Side-chain edits in a nanobody designed against a Curtobacterium glutamine amidotransferase domain protein

The target was a glutamine amidotransferase type-2 domain-containing protein from Curtobacterium sp. Leaf261. Its site comprised a helical surface, where hydrophobic residues lay among arginines, and loops bearing aspartates and a tryptophan. All structures and binding outcomes were computed, and none was tested experimentally.

Target sequence: MDAHGSPARTTLAAHMNAMRQPRLDTDCTGRITVVADGSSAGTDERRAVLVDLGHAFVTTDDAELVAHLVERALAVDQDFVAAVRVAMVQLAGARPFVVLDAESGRLLLAEPAAWSGGVVRELTA

Starting nanobody sequence: EVQLLESGGGLVQPGGSLRLSCAASGRTSRIQRMAWFRQAPGKERELVSEIVLGGFTNYADSVKGRFTISRDNSKNTLYLQMNSLKPEDTAVYYCNALSITSYGTNSYWGQGTLVTVSS

Computed backbone of the complex, before any changes:
């Protein structure tokens, strides 16, 4: 059991264990935790834009990029679900990700799709 | 709601250029992504290029280096500059916009504009 012992963190771990090469990363503030497969080449244009906006990166993980995209969207609109939808569309990829908001304890699964924007659903323990 | 109107299609020779436009009207304030899709006869509709709020862009491999997507936010107009056109670029080109709220994502489509690349 991790330091939180929360059902949301247990559910997050279950989703992480179902992935091929899972990565777990947080945004600059620690509020947003993301689990997703894979890593970018470290030269992703979205990453460079976020660095210019003051975001700091320590990995090349796709999960880290997503966490910062959610963070940026939250700065514009404090609605967590909407922020995850915006980040999902901005990711422009087919890889699903799971997002935990430490403030609300809410856990969302995002499944991107280029044609429809994808689906976001809330996960419960 | 959002209405999308494409223009700029036509007949062009291989190696030529065209610029497509898509004017968005209505409730445009929640648009987070605009994109160009195309559908050639007998084929599935495919993503050509997309631009998200904040300026991130993406291109299909088949058009990279030849096509450029851009958006004029003051006019709510999406553009696709198509250079070095090939016969395989022949298709109906559709403008798409995604509008995002906490309640869902709404997808809007234009009527399409025909691009024909032929000698």
């Amino acid at each position: 059991m991790d330091a939180h012992g929360s059902p949301a963190r247990t559910t997050l771990a279950a989703h992480m264990n179902a992935m091929r090469q899972p990565r777990l990363d947080t945004d600059c503030t620690g509020r947003i935790t993301v689990v997703a497969d894979g890593s970018s080449a470290g030269t992703d244009e979205r990453r460079a834009v976020l660095v210019d906006l003051g975001h700091a990166f320590v990995t090349t993980d796709d999960a880290e990029l997503v966490a910062h995209l959610v963070e940026r969207a939250l700065a514009v609109d404090q609605d967590f679900v909407a922020a995850v939808r915006v980040a999902m569309v901005q990711l422009a990829g087919a890889r699903p990700f799971v997002v935990l908001d430490a403030e609300s304890g809410r856990l969302l699964l995002a499944e991107p799709a280029a044609w429809s924007g994808g689906v976001v659903r809330e996960l419960t323990a | 709601e959002v209405q999308l109107l494409e223009s700029g299609g036509g007949l062009v020779q291989p190696g030529g250029s065209l610029r497509l436009s898509c004017a968005a009207s209505g409730r445009t304030s929640r648009i987070q992504r605009m994109a160009w899709f195309r559908q050639a006869p007998g084929k599935e509709r495919e993503l050509v290029s997309e631009i998200v709020l904040g300026g991130f862009t993406n291109y299909a491999d088949s058009v990279k280096g030849r096509f450029t997507i851009s958006r004029d936010n003051s006019k709510n107009t999406l553009y696709l500059q198509m250079n070095s056109l090939k016969p395989e670029d022949t298709a109906v080109y559709y403008c798409n916009a995604l509008s995002i709220t906490s309640y869902g994502t709404n997808s809007y489509w234009g009527q399409g504009t025909l691009v024909t690349v032929s000698s």

Numbering runs sequentially along each chain, without an antibody scheme. In the starting model, CDR1 residues Gln32 and Arg33 lay against target Val86 and Val89, while framework Phe37 met target Ala114 and Trp115. In CDR2, Val52 touched target Gln90, and Phe56 contacted target Arg46, Val49, Leu69 and Gln90. CDR3 placed Leu98 and Ile100 against target Val89 and hydrogen-bonded through its backbone to target Arg85. Each step edited the best design so far, called the reference, and was compared with it.

Step 1, L98D+G104D in CDR3, raised predicted affinity sharply. Binder Leu98 had rested against target Val89 and Ser116; aspartate kept the former contact and hydrogen-bonded to the serine. Position 104 only grazed target Arg85 before and after, although a negative charge may suit that neighborhood. The pose also shifted, giving binder Glu50 a salt bridge to target Arg46, so the gain could not be assigned to either edit. This design became the reference.

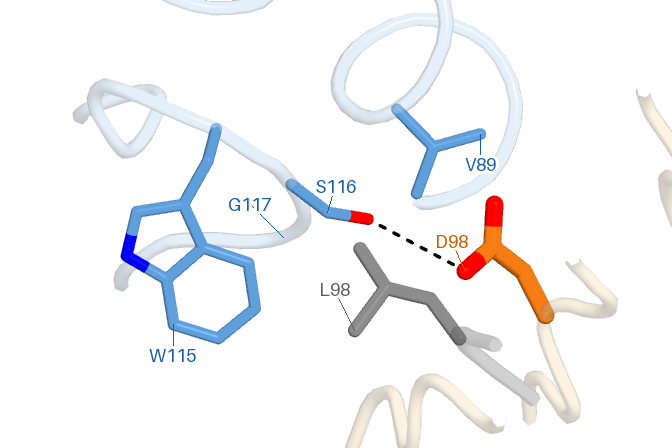
L98D is shown with target Val89, Trp115, Ser116 and Gly117, with the old side chain in gray, the new one in orange and target residues in blue. Throughout, dashed lines are the polar contacts of just the one model drawn; the discussion ignores those that don't recur across predictions.

In step 2, R30K+T105V, predicted affinity fell steeply. Neither arginine nor lysine at CDR1 position 30 contacted the target consistently. In CDR3, Thr105 had lain against target Gly117, whereas valine met target Arg85 and Val89. Binder Asp98 lost target Val89 and binder Phe56 lost target Leu53, suggesting that the new packing came at a cost elsewhere. Both edits were discarded.

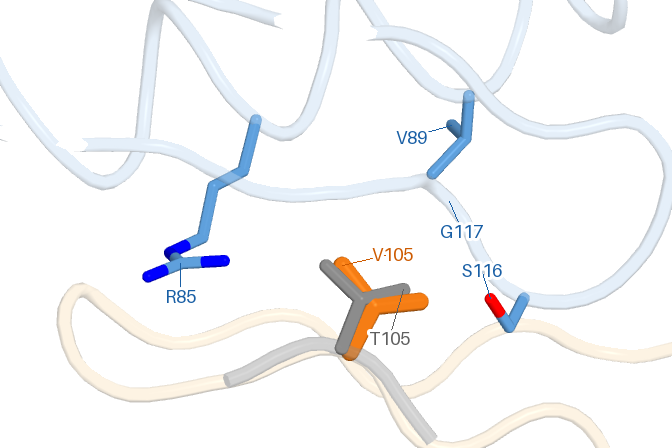
T105V is shown with target Arg85, Val89, Ser116 and Gly117.

Step 3, R30K+G55V, left predicted affinity essentially unchanged. Binder Lys30 formed a salt bridge with target Asp77, and Val55 in CDR2 reached target Val49, where glycine had made no stable contact. The pose moved, bringing binder Leu53 onto target Arg72, Ala73 and Val86 but breaking the bridge from binder Glu50 to target Arg46. Gains and losses may have cancelled, and the reference was retained.

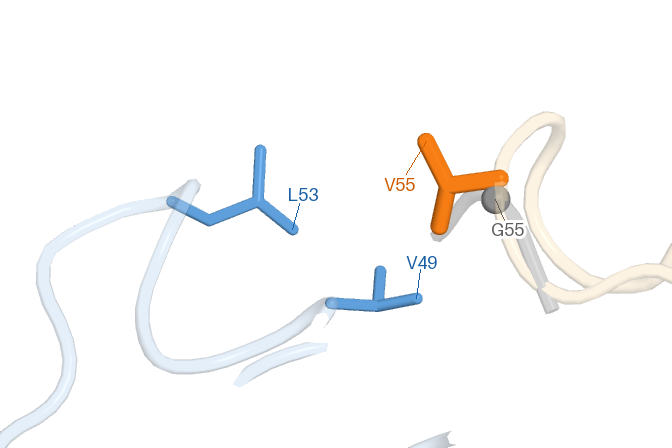
G55V is shown with target Val49 and Leu53, with the old binder superposed on the new pose.

With G55V+D98H in step 4, predicted affinity rose. Binder Val55 again met target Val49. Histidine at position 98 exchanged the aspartate's contacts with target Val89 and Ser116 for packing and a hydrogen bond with target Trp115, which binder Arg33 and Ala35 now also engaged. A small polar ring plausibly suited the tryptophan by offering both a flat surface and a bonding partner. The neutral result with G55V in step 3 pointed toward the histidine, though neither edit was tested alone. Both were carried forward.

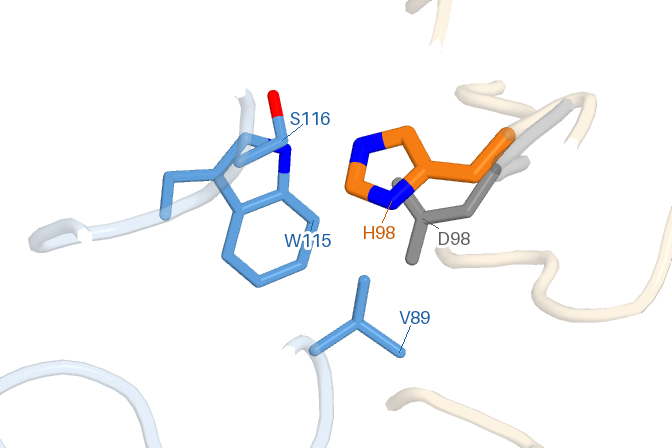
D98H is shown with target Val89, Trp115 and Ser116.

Step 5 introduced Q32L+A35G in CDR1, and predicted affinity was much lower. Leucine lay against target Val86 as glutamine had, but glycine lacked the methyl group with which binder Ala35 had touched target Trp115. Binder Arg33 and Asn96 also lost hydrogen bonds to that residue, consistent with a loosened fit around the tryptophan. The reference stood.

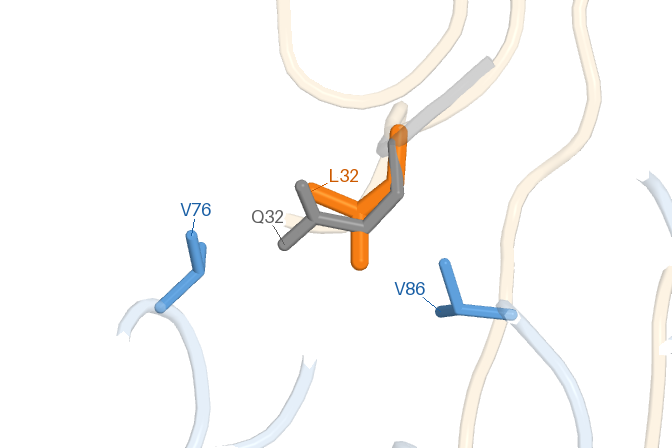
Q32L is shown with target Val76 and Val86.

L53I+T105E, in step 6, produced a large fall in predicted affinity. Binder Leu53 had spanned target Arg72, Ala73, Val76 and Val86, whereas isoleucine reached only Arg72, perhaps because branching nearer the backbone fitted this patch poorly. Position 105 remained peripheral as glutamate, just brushing target Gly117. Binder Arg33, Ala35 and Leu47 also lost interactions with target Trp115, and the pair was dropped.

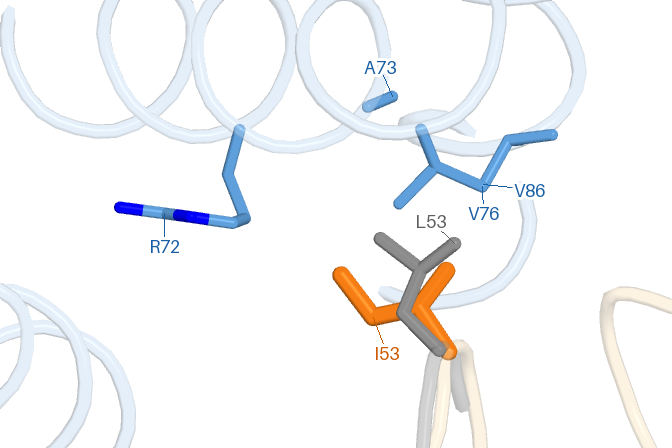
L53I is shown with target Arg72, Ala73, Val76 and Val86.

After R33L+T105V in step 7, predicted affinity was far lower. Binder Arg33 had lain against target Val89 and Trp115 while hydrogen-bonding to the tryptophan's backbone. Leucine, shorter and without a side-chain donor, retained only Val89, and binder Asn96 and His98 lost their bonds to target Trp115. Binder Val105 was as marginal as the threonine, making the arginine's removal the likelier cause. Neither edit was kept.

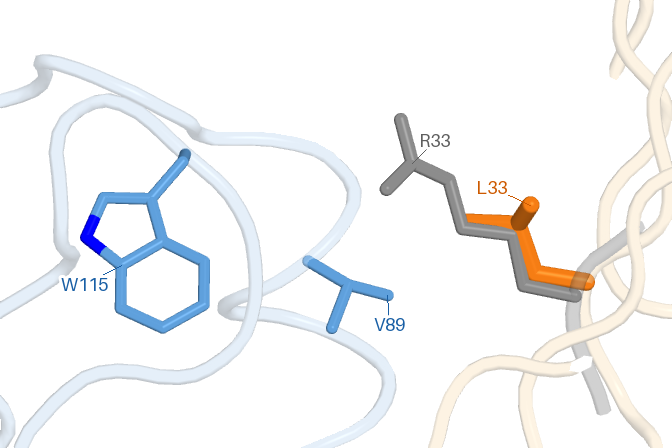
R33L is shown with target Val89 and Trp115.

Step 8 combined T101V+S102T in CDR3, and predicted affinity dropped markedly. Binder position 101 kept its backbone hydrogen bond to target Arg85. Threonine at 102 still touched target Val81 but traded the serine's backbone bond to Arg85 for a bond to target Asp79. Although binder Asp104 and Thr105 gained bonds to Arg85, binder Ile100 left target Val89 and binder Asn96 left target Trp115. The added polar contacts apparently did not compensate, and the reference was unchanged.

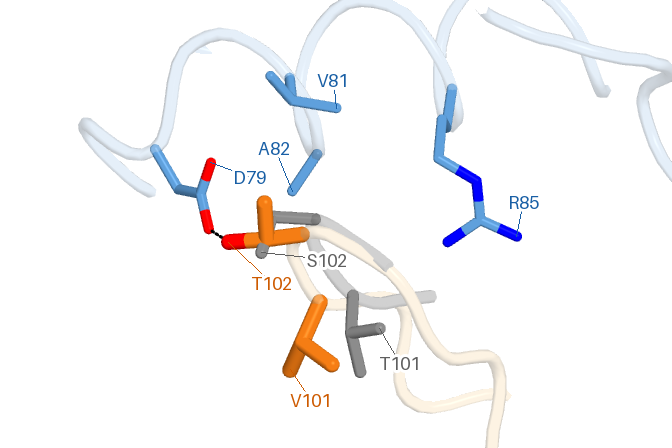
T101V+S102T is shown with target Asp79, Val81, Ala82 and Arg85.

For F56Y+Y103W in step 9, predicted affinity fell substantially. Binder Phe56 had nestled among target Arg46, Val49, Leu50, Leu69, Arg72 and Gln90. Tyrosine lost Arg46 and Leu69 and gained target Leu53, as though the largely nonpolar pocket could not accept a hydroxyl without repositioning the ring. Binder Trp103 preserved the tyrosine's backbone bond to target Arg85, but binder Arg33 and Ala35 separated from target Trp115. The edits were set aside.

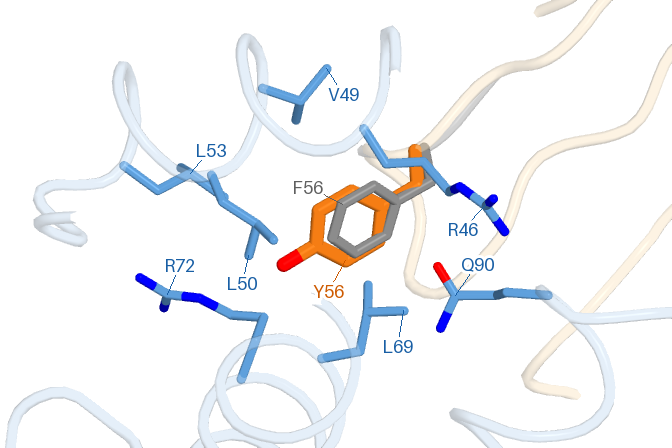
F56Y is shown with target Arg46, Val49, Leu50, Leu53, Leu69, Arg72 and Gln90.

In step 10, Q32Y+R33L gave much lower predicted affinity. The original binder residues had covered target Val86, Val89 and Trp115, but the variant could not be placed reliably, so its contacts were unknown. Removal of the arginine's hydrogen bond may have contributed, as in step 7, as may the tyrosine's bulk. The reference was kept.

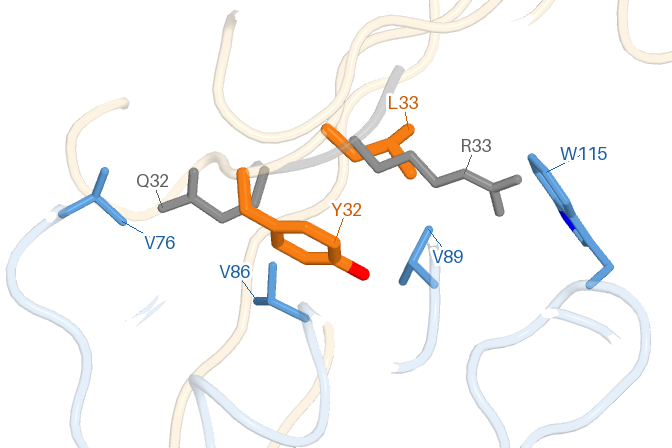
Q32Y+R33L is shown with target Val76, Val86, Val89 and Trp115.

Step 11, S102N+D104W, lowered predicted affinity greatly. Binder Asn102 kept the serine's contacts, reached target Asp79 and hydrogen-bonded to the backbone of target Val81 and Ala82. Binder Trp104, like the aspartate, scarcely met target Arg85, while binder Tyr103 lost its backbone bond to that arginine. That loss, or the removal of a nearby negative charge, may have outweighed the new bonds. Both edits were discarded.

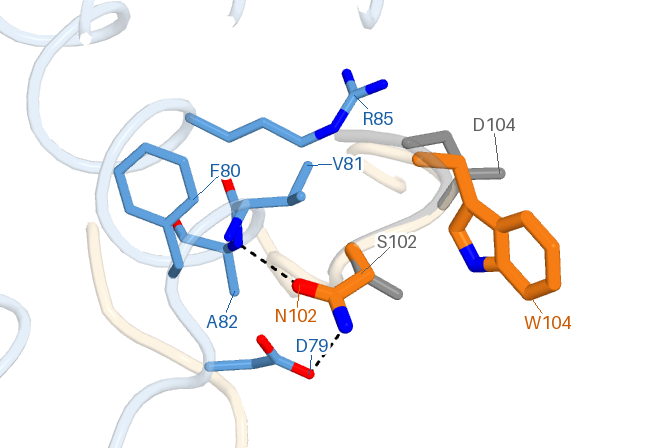
S102N+D104W is shown with target Asp79, Phe80, Val81, Ala82 and Arg85.

Step 12 applied R30K+T105V to the current reference, and predicted affinity was higher. Binder Lys30 maintained the salt bridge that Arg30 by then made with target Asp77, and binder Val105 remained at the margin, near target Val89 and Ser116. These contacts did not explain the gain. The same pair had sharply lowered predicted affinity in step 2, so its effect evidently depended on the surrounding sequence and pose. This design became the reference.

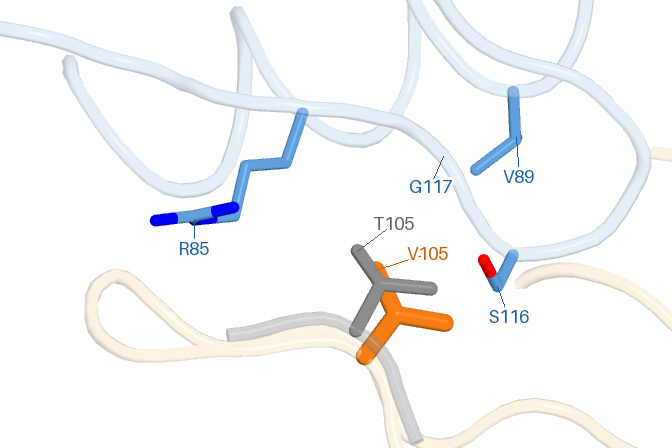
T105V is shown with target Arg85, Val89, Ser116 and Gly117.

With R33M+I100L in step 13, predicted affinity declined steeply. Binder Arg33 had been hydrogen-bonding to the backbone of target Val89 and Trp115, which a methionine side chain cannot replicate, and binder Ile100 had fitted against target Arg85, Val86 and Val89. No dependable pose emerged, leaving the two effects unresolved. Neither edit was adopted.

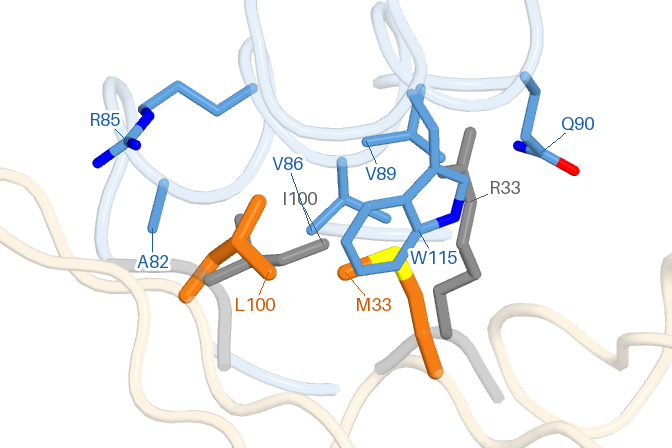
R33M+I100L is shown with target Ala82, Arg85, Val86, Val89, Gln90 and Trp115.

F56Y+D104L, in step 14, resulted in far lower predicted affinity. It again added a hydroxyl to the binder ring that filled the pocket around target Leu50 and Leu69, and it removed the binder's charge near target Arg85. The modeled placement was too uncertain to interpret, though the outcome echoed steps 9 and 11. The reference stayed in place.

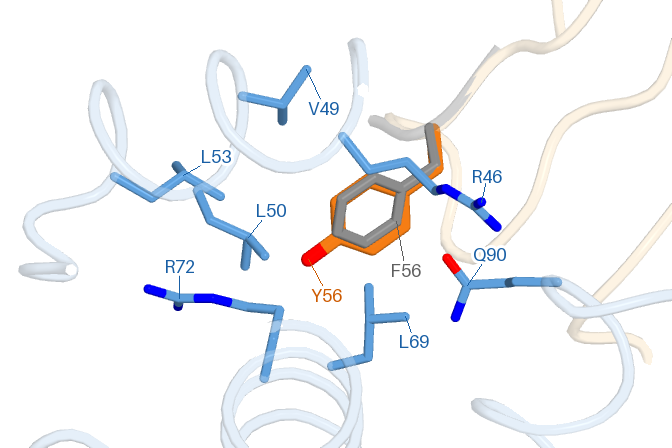
F56Y is shown with target Arg46, Val49, Leu50, Leu53, Leu69, Arg72 and Gln90.

In step 15, V55P+V105M, predicted affinity fell. Binder Pro55 kept the valine's contact with target Val49 and added target Leu53. Binder Met105 extended from the margin onto target Arg85, Val89 and Gly117, but binder Ser102 and Tyr103 lost their backbone bonds to Arg85. The longer side chain may have displaced the loop, although a cost from proline could not be excluded. The pair was dropped.

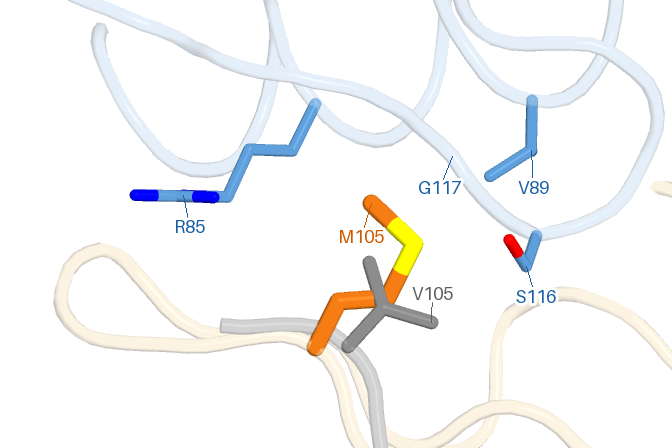
V105M is shown with target Arg85, Val89, Ser116 and Gly117.

The best design overall came from step 12 and differed from the start by R30K+G55V+L98H+G104D+T105V. Its predicted affinity was far higher than the start's, and its interface was modeled with confidence.

Final nanobody sequence: EVQLLESGGGLVQPGGSLRLSCAASGRTSKIQRMAWFRQAPGKERELVSEIVLGVFTNYADSVKGRFTISRDNSKNTLYLQMNSLKPEDTAVYYCNAHSITSYDVNSYWGQGTLVTVSS

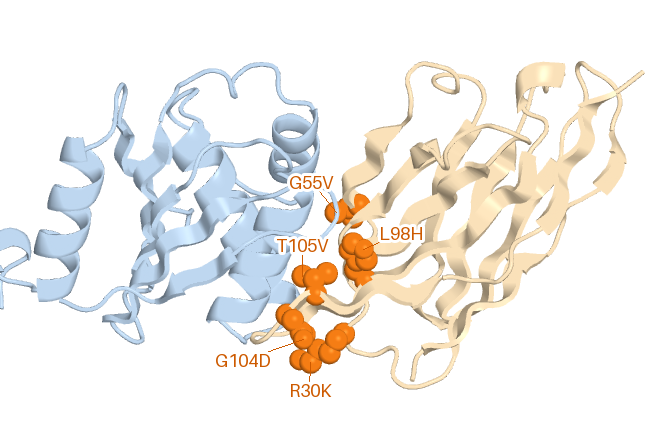
The final complex is shown with the target in pale blue, the binder in pale orange and side chains that differ from the start as orange spheres.

Because edits came in pairs, preferences at single positions remained inferences. The predictions favored enclosing target Trp115 with binder Arg33, Ala35 and His98, supported by Phe37, Leu47 and Glu50, with a long hydrogen-bond donor at 33 and a polar ring at 98. On the target's helices, they favored nonpolar binder side chains of particular shapes: Leu53 across Ala73 and Val76, Val55 on Val49, Phe56 against Leu50 and Leu69, and Ile100 over Val86 and Val89. They also favored backbone bonds from binder residues 101 to 103 to target Arg85, with Asp104 nearby, and a positive charge at binder position 30 facing target Asp77. The changes to avoid, by these predictions, were a nonpolar residue at binder position 33, glycine at 35, isoleucine at 53, tyrosine at 56 and larger side chains at 102 to 105, even where these added local contacts.